# Antibody Fv design against a YchJ family protein

Target, a YchJ family protein from Actinomycetes: MAPTAERLMRSRFTAFARNDIDHLLRSWHPSTRPALLEPYAGLRWYRLDILRTERGGPFDRDGVVEFRAFHKGDRVGEQHEVSSFVREDGAWFYVAAF

Starting Fv, with each chain numbered sequentially: VH: EVKLVESGGGLVKPGGSLKLSCAASGFTLGLYAMSWIRQTPEKRLEWVATILSGGTRGYYPDSVKGRFTISKDNARNTLYLQMSSLRSGDTALYYCTRSEEEIGGLVVWGQGTTVTVSS VL: DVLMTQTPLSLPVSLGDQASISCRSSQSLVYFSPNRYLEWYLQKPGQSPKLLIYKISNRFSGVPDRFSGSGSGTDFTLKISRVEAEDLGVYYCFQTATLPRTFGSGTKLEIK

Structure prediction before any mutation:
Amino acid sequence: MAPTAERLMRSRFTAFARNDIDHLLRSWHPSTRPALLEPYAGLRWYRLDILRTERGGPFDRDGVVEFRAFHKGDRVGEQHEVSSFVREDGAWFYVAAF
Amino acid sequence: EVKLVESGGGLVKPGGSLKLSCAASGFTLGLYAMSWIRQTPEKRLEWVATILSGGTRGYYPDSVKGRFTISKDNARNTLYLQMSSLRSGDTALYYCTRSEEEIGGLVVWGQGTTVTVSS
Amino acid sequence: DVLMTQTPLSLPVSLGDQASISCRSSQSLVYFSPNRYLEWYLQKPGQSPKLLIYKISNRFSGVPDRFSGSGSGTDFTLKISRVEAEDLGVYYCFQTATLPRTFGSGTKLEIK
């Protein structure tokens, strides 16, 4: 169980890299959770840079994490995202990305 | 009825400043992610700024970062775009938009307000 | 920044024709959220843009089923099975997979 929104984001990055769909769905807030999440074929996620966080600490109720995630396929690519998180019943959940 | 109405556009010289307003009605502005989108004279659409629900930080492309500031006033149910160091490339029709978090799309648009940056 | 290239820039049609509009991204569009990556908008003359398609292939509420979106990776397509007069205007794709969010250059659907 991640103690912060940043730690949850890092665990979700690892889950994307390993195609761990169960972890992605369990860490997804029910209000925004997809019914089905298909794995990415042919991409290798190899680097995550956390750029900024806003709240998301152990005693906060919400948080925002801005990051860049890097992947390889036929060529190198990157995702620059801002994701929101909430803490409910002692656990952090991913809500949505901007 | 959900509605967005932009105002505050006008003619300004390069290097000048201007503040755009977007009045929201029919919903509570602070509960939604809000954005500014602009349309150039060549009809290109460009994302300019976003402020998240419950957040105070704006997000911007490099072309306007440091020059533009998105903000909101929940008491007035109004979104703002403060523009400074304006350039001719900022000439555009500026739209205020509301996002839907579940689908991610820009669902509500205003009519736009025109900013012209000219010597 | 992800460049979104639309083709064609102008698409003259007769009413009742099929129409196909292409949008190509400069890198693969991938996501950590189901609600981000590729959308299609229609701007009719004198109006603000309106959302047609979100998440590549989902029609927004009220959009007729003659509109369909498809694609993956770098290649995306909007199809209109039978063009009607109300479909005329400029179509834009919009990627929301990564910041900054970027629009395609636009495709004008017009009567030949």

All structures and binding effects here were computed with a model, not measured.

## The pocket around target F16 and the neighboring loops

The first variant combined heavy-chain T50Y with light-chain F32Y and P34M. Per the model, binding fell far below that of the starting design, which remained the template. Heavy-chain T50 had rested on target F98, light-chain P34 on target W28, and light-chain F32 in a largely hydrophobic pocket that included target M9, F13, F16, W45 and F67. All three replacements were larger and may have crowded the interface, but the variant could not be placed reliably on the target.

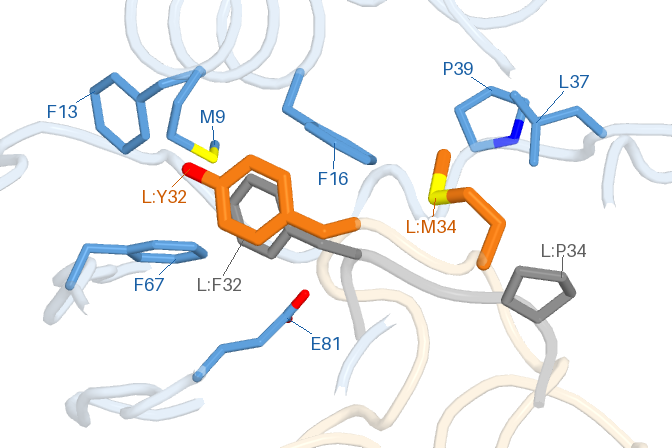
Light-chain F32Y and P34M near target F13, F16 and F67, with old side chains in gray, new ones in orange and target residues in blue. Only one of the repeated predictions is pictured each time, with dashes for its possible hydrogen bonds; the text follows the consensus of the predictions, so the two can differ.

A variant with heavy-chain G104H and light-chain S33N and A97P was built from the template. It was predicted to be the stronger binder and became the new template. Heavy-chain H104 hydrogen-bonded to the backbone of target A97, where glycine had made no steady contact. Light-chain N33 kept serine's bond to target Y94, added one to R12 and lay against F16 and W28. Light-chain P97 exchanged a backbone bond to target Q79 for packing on target E81 and A97. The longer polar side chains plausibly reached partners their predecessors could not, though the gain belonged to the three together.

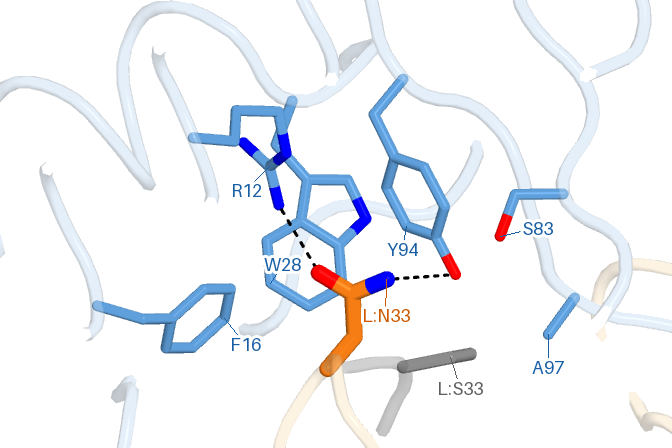
Light-chain S33N among target R12, F16, W28 and Y94.

Modelling heavy-chain R57N and E102S with light-chain F32V suggested better binding, and all three were carried forward. Heavy-chain R57 had put a positive charge beside target R52. Asparagine removed that likely repulsion and bonded to target E54 through both side chain and backbone, while heavy-chain G58 gained a backbone bond to target R52. Heavy-chain position 102 only grazed target S31 and T32 either way. Light-chain V32 gave up target M9 and F13 but kept F16, W45, F67 and the backbone bond to E81, and added contact with Q79.

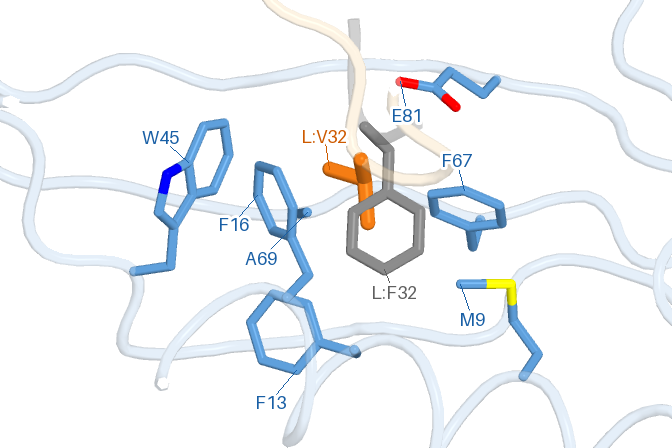
Light-chain F32V beside target M9, F13, F16, W45 and F67.

With light-chain V32F alone, the modelled complex seemed more loosely bound, so the template kept valine. The ring regained target M9 and F13, but neighboring light-chain N33 rearranged, losing its hydrogen bonds to target E81 and S83 and gaining contacts with F16, W28 and Y94. The smaller valine may have let the loop sit better against the target strand bearing E81 and S83.

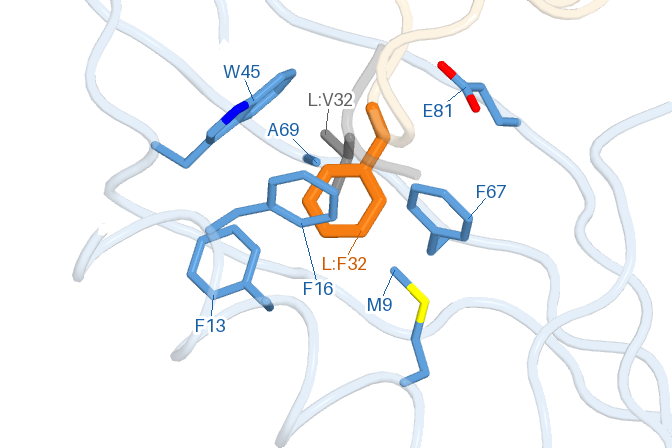
Light-chain V32F among target M9, F13, F16 and E81.

Heavy-chain A33L and T56K, together with light-chain V32F, made the binder inferior to the template in predicted binding. Heavy-chain L33 reached target F98, but heavy-chain K56 had no steady contact, whereas threonine had bonded to target E54 through side chain and backbone. A lysine near a glutamate thus did not ensure a salt bridge. Light-chain F32 also lacked valine's backbone bond to target E81. Since V32F had been unfavorable alone, the cost of the other substitutions was unclear.

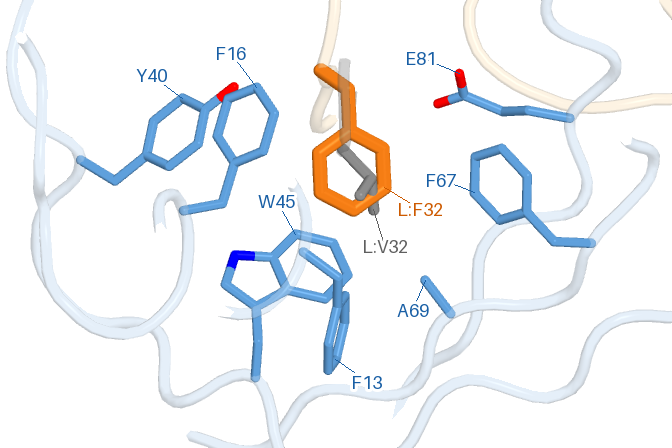
Light-chain V32F near target F13, F16, W45 and F67.

## The heavy-chain loops at target R55 and F98

After heavy-chain L52V and G54D and light-chain T98V, predicted binding moved sharply downward. Heavy-chain V52 still touched target F98 but no longer reached V64, and light-chain V98 lacked the hydroxyl that had bonded to target Q79. Heavy-chain D54 formed a salt bridge with target R55 in place of glycine's backbone bond. Heavy-chain T56, N57 and G58 also lost backbone bonds to the target, suggesting that the charge pair could not make up for a disturbed CDR-H2.

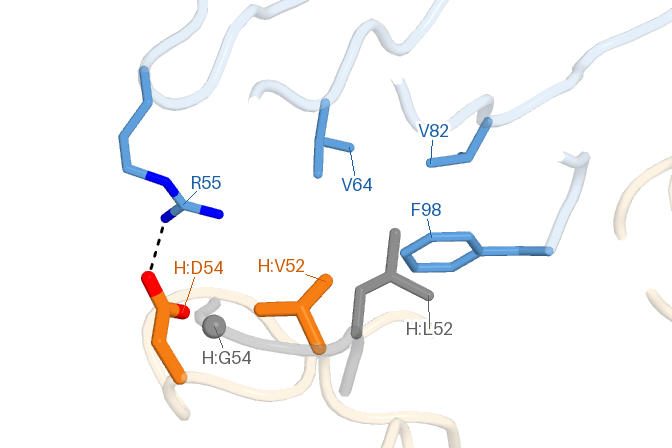
Heavy-chain L52V and G54D near target R55, V64 and F98.

The heavy-chain S99D variant was expected to bind more strongly than the template and replaced it. Serine had made no steady contact, whereas aspartate lay against target F98. Heavy-chain E101 also came onto that residue, and light-chain L99 onto target E81. Aspartate is not an obvious partner for a phenyl ring and no salt bridge appeared, so the benefit may have come from how CDR-H3 settled.

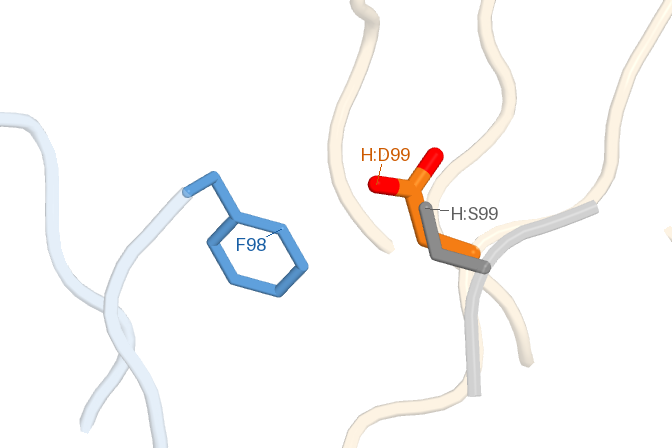
Heavy-chain S99D beside target F98.

Modelling heavy-chain H104G suggested poorer binding, and histidine stayed. The return to glycine removed the hydrogen bond to the backbone of target A97, with smaller rearrangements elsewhere. Tested alone, this reversal supported a contribution from histidine, probably through that bond and perhaps through a less flexible loop.

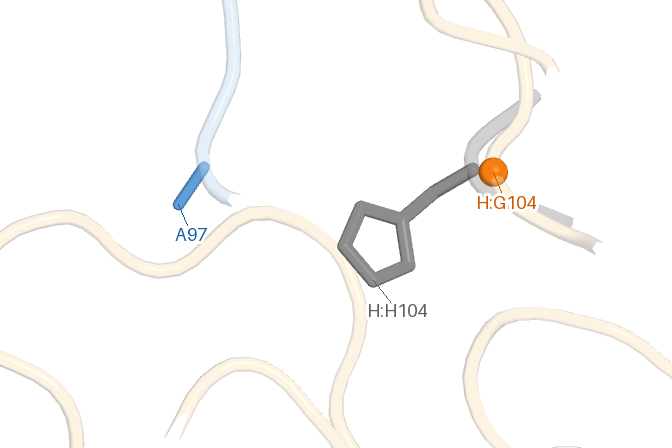
Heavy-chain H104G beside target A97.

## CDR-L1 at target F16 and W28

With light-chain V32F, now on the template carrying heavy-chain D99, the predicted complex seemed less tightly bound. Phenylalanine added target M9, F13 and A69 while losing Q79, and light-chain N33 again lost its bonds to target E81 and S83. Filling more of the pocket apparently mattered less than the placement of the loop.

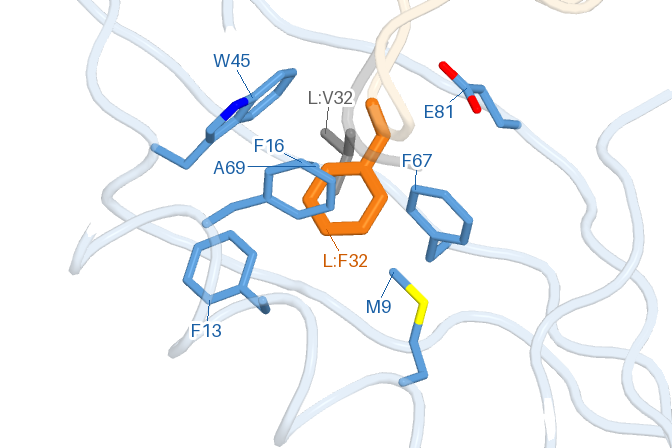
Light-chain V32F among target M9, F13, A69 and E81.

In predicted binding, light-chain N35Y left the binder about on par with the template, which was retained. Asparagine had rested on target W28. Tyrosine instead lay against target P34 and L37 and made a backbone bond to Y40, apparently an even trade.

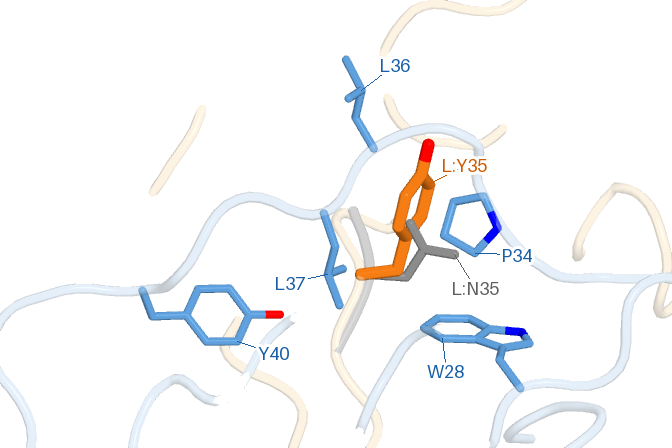
Light-chain N35Y near target W28, P34, L37 and Y40.

## CDR-H2, CDR-H3 and the target strands

The next variant carried heavy-chain N57Y and E101H with light-chain P97L. Per the model, binding dropped steeply. Heavy-chain Y57 kept contact with target R52 but lost the bonds to E54. Heavy-chain H101 stayed on target F98 without glutamate's bond to S84 or its contact with A96. Light-chain L97 touched target Q79, where proline had lain on target A97 and F98. The whole binder shifted, perhaps because several anchors changed at once.

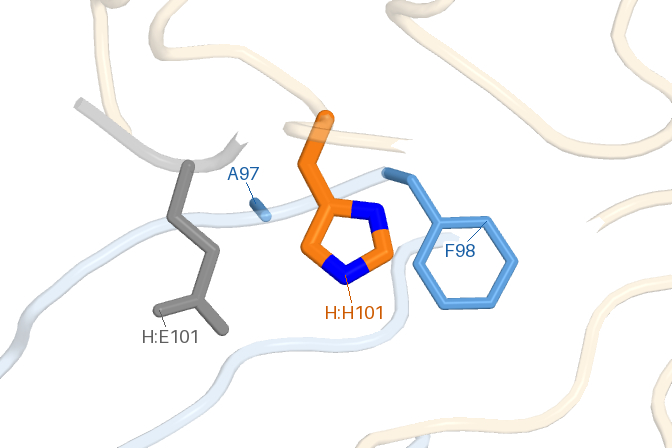
Heavy-chain E101H near target A97 and F98, with the old binder superimposed on the new pose.

A variant with heavy-chain E101F and light-chain S28Q and P34L was predicted to be weaker than the template. Heavy-chain F101 packed against target A97 and F98, but its ring could not hydrogen-bond to S84. Light-chain L34 had no steady contact, whereas proline had fitted against target F16 and L24. Light-chain Q28 reached and bonded to target Y40, which serine had not, but this apparently did not offset the losses.

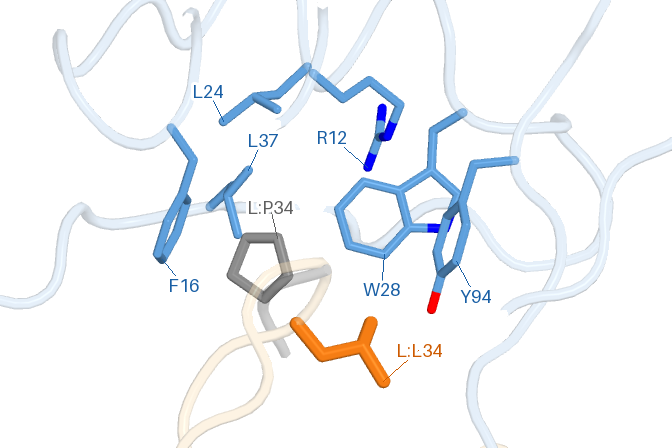
Light-chain P34L near target F16, L24 and W28.

Modelling heavy-chain Y59L suggested essentially unchanged binding, and tyrosine stayed. Leucine kept contact with target V82 but gave up R52 and E66, and nearby CDR-H2 residues lost some hydrogen bonds. A hydrophobic contact with target V82 may have sufficed here, although the contacts did not explain why the losses cost so little.

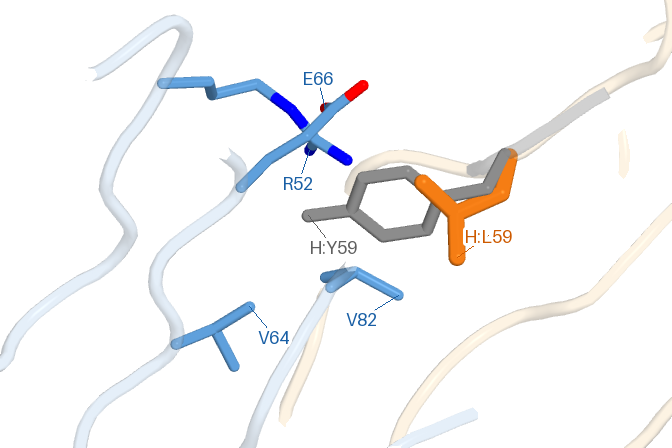
Heavy-chain Y59L near target R52, E66 and V82.

## The light-chain loops at target H80, Y94 and F98

With light-chain N35Y, Y37M and T96F, the modelled complex seemed far more loosely bound. Light-chain Y35 only brushed target W28 and Y94, and light-chain M37 lost the slight contact tyrosine had made with them. Light-chain F96 packed against target F98 but lacked the hydroxyl with which threonine had bonded to its backbone. N35Y had been neutral alone, which pointed to the other two substitutions or to the combination.

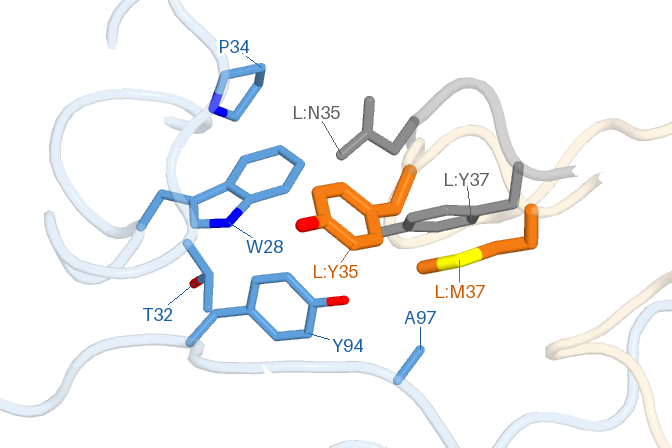
Light-chain N35Y and Y37M near target W28 and Y94.

Light-chain S28R, T96I and L99I made the binder far inferior to the template in expected binding. Light-chain R28 gained a bond to the backbone of target A41 and contact with L43, but light-chain I96 lost the bond to target F98 and hardly touched it. Light-chain I99 kept the backbone pairing with target H80 while trading E81 and V82 for F98. Isoleucine branches closer to the backbone than leucine and may have fitted this strand less well.

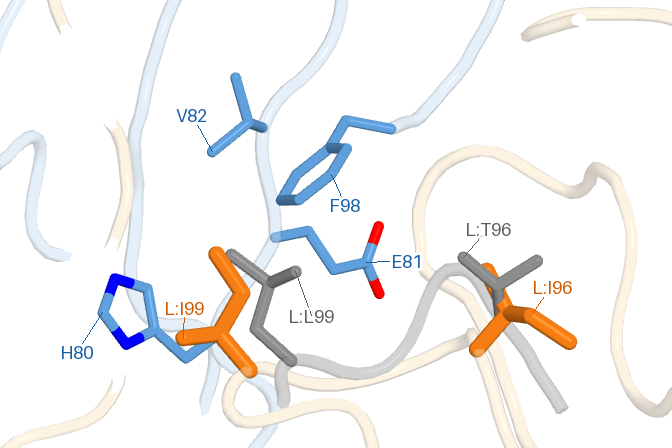
Light-chain L99I and T96I near target H80, V82 and F98.

After heavy-chain L52V and light-chain T96V and L99E, computed binding moved far downward. Heavy-chain V52 again fell short of target V64. Light-chain V96, similar to threonine in shape but nonpolar, touched target F98 without bonding to it. Light-chain E99 kept the pairing with target H80 but lost E81 and V82, plausibly because a carboxylate suited neither an acidic nor a hydrophobic neighbor.

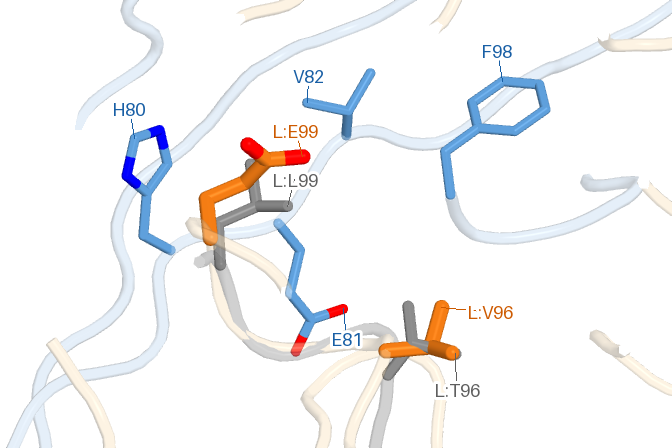
Light-chain L99E and T96V near target H80, E81, V82 and F98.

## CDR-H2 and the light-chain loops across the interface

A variant with heavy-chain N57E and light-chain Q27W and Y37L was predicted to bind much more weakly than the template. Heavy-chain E57 kept only the backbone bond to target E54, whose like charge may have repelled its side chain. Light-chain W27 lay on target R75 and G77, where glutamine had only grazed Q79. Light-chain L37 lost tyrosine's slight contact with target W28 and Y94.

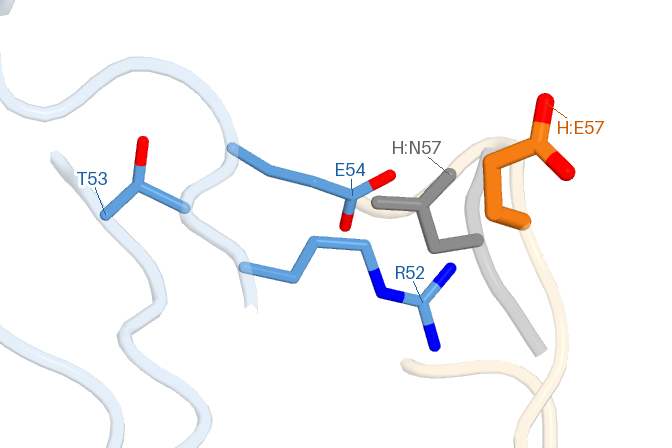
Heavy-chain N57E beside target R52, T53 and E54.

Modelling light-chain N33S, Y37E and P97R suggested much poorer binding, and the binder shifted on the target. Light-chain S33 lost asparagine's bonds to target R12, S83 and E81, and light-chain E37 made no steady contact. Light-chain R97 bonded to target Q79 instead of resting on target A97 and F98. Every variant lacking light-chain Y37 fared badly, so it may have supported the loops, but it was never replaced alone.

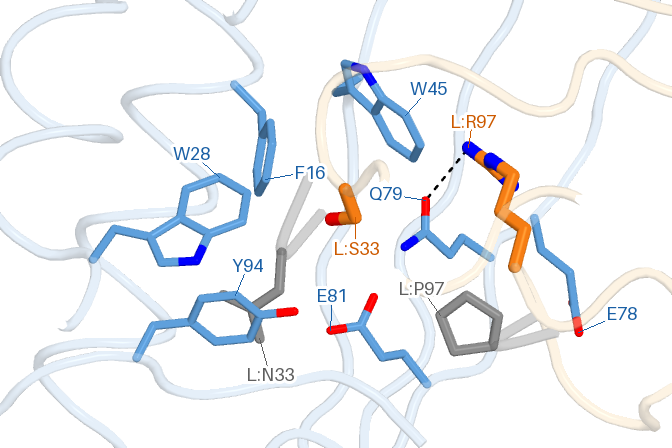
Light-chain N33S and P97R near target Q79, E81 and Y94, with the old binder superimposed on the new pose.

## The whole complex

The best design carried heavy-chain R57N, S99D, E102S and G104H with light-chain F32V, S33N and A97P. It was predicted to bind far better than the starting design, with a confidently modelled interface.

Final sequence: VH: EVKLVESGGGLVKPGGSLKLSCAASGFTLGLYAMSWIRQTPEKRLEWVATILSGGTNGYYPDSVKGRFTISKDNARNTLYLQMSSLRSGDTALYYCTRDEESIHGLVVWGQGTTVTVSS VL: DVLMTQTPLSLPVSLGDQASISCRSSQSLVYVNPNRYLEWYLQKPGQSPKLLIYKISNRFSGVPDRFSGSGSGTDFTLKISRVEAEDLGVYYCFQTPTLPRTFGSGTKLEIK

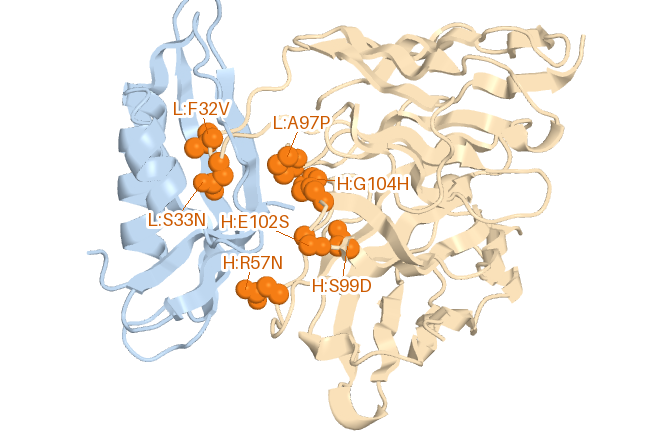
The final complex, with the target in pale blue, the binder in pale orange and side chains that differ from the start as orange spheres.

## What the target wants from a binder

In the pocket around target F16, W45 and F67, the predictions favored a compact valine at light-chain 32 over phenylalanine, beside an asparagine at light-chain 33 bonding to target R12, E81 and S83. Around target A97 and F98 they favored heavy-chain D99 and the hydrogen-bonding heavy-chain H104. These two, with the valine, had support from single substitutions.

Evidence elsewhere came mostly from combined changes. Along target R52 to R55, the favored design used small, neutral side chains and backbone bonds from heavy-chain G54, T56, N57 and G58. It kept polar side chains at heavy-chain E101 and light-chain T96 and T98, prolines at light-chain 34 and 97, and leucines at heavy-chain 52 and light-chain 99 against target V64 and V82, respectively. Heavy-chain 59 tolerated leucine, and light-chain 35 tolerated tyrosine.

The predictions argued against introducing charges at heavy-chain 54, 56 or 57, replacing hydrogen-bonding side chains with hydrophobic ones, and removing light-chain Y37. Added bulk or a new salt bridge generally did not pay when existing hydrogen bonds were lost along with it.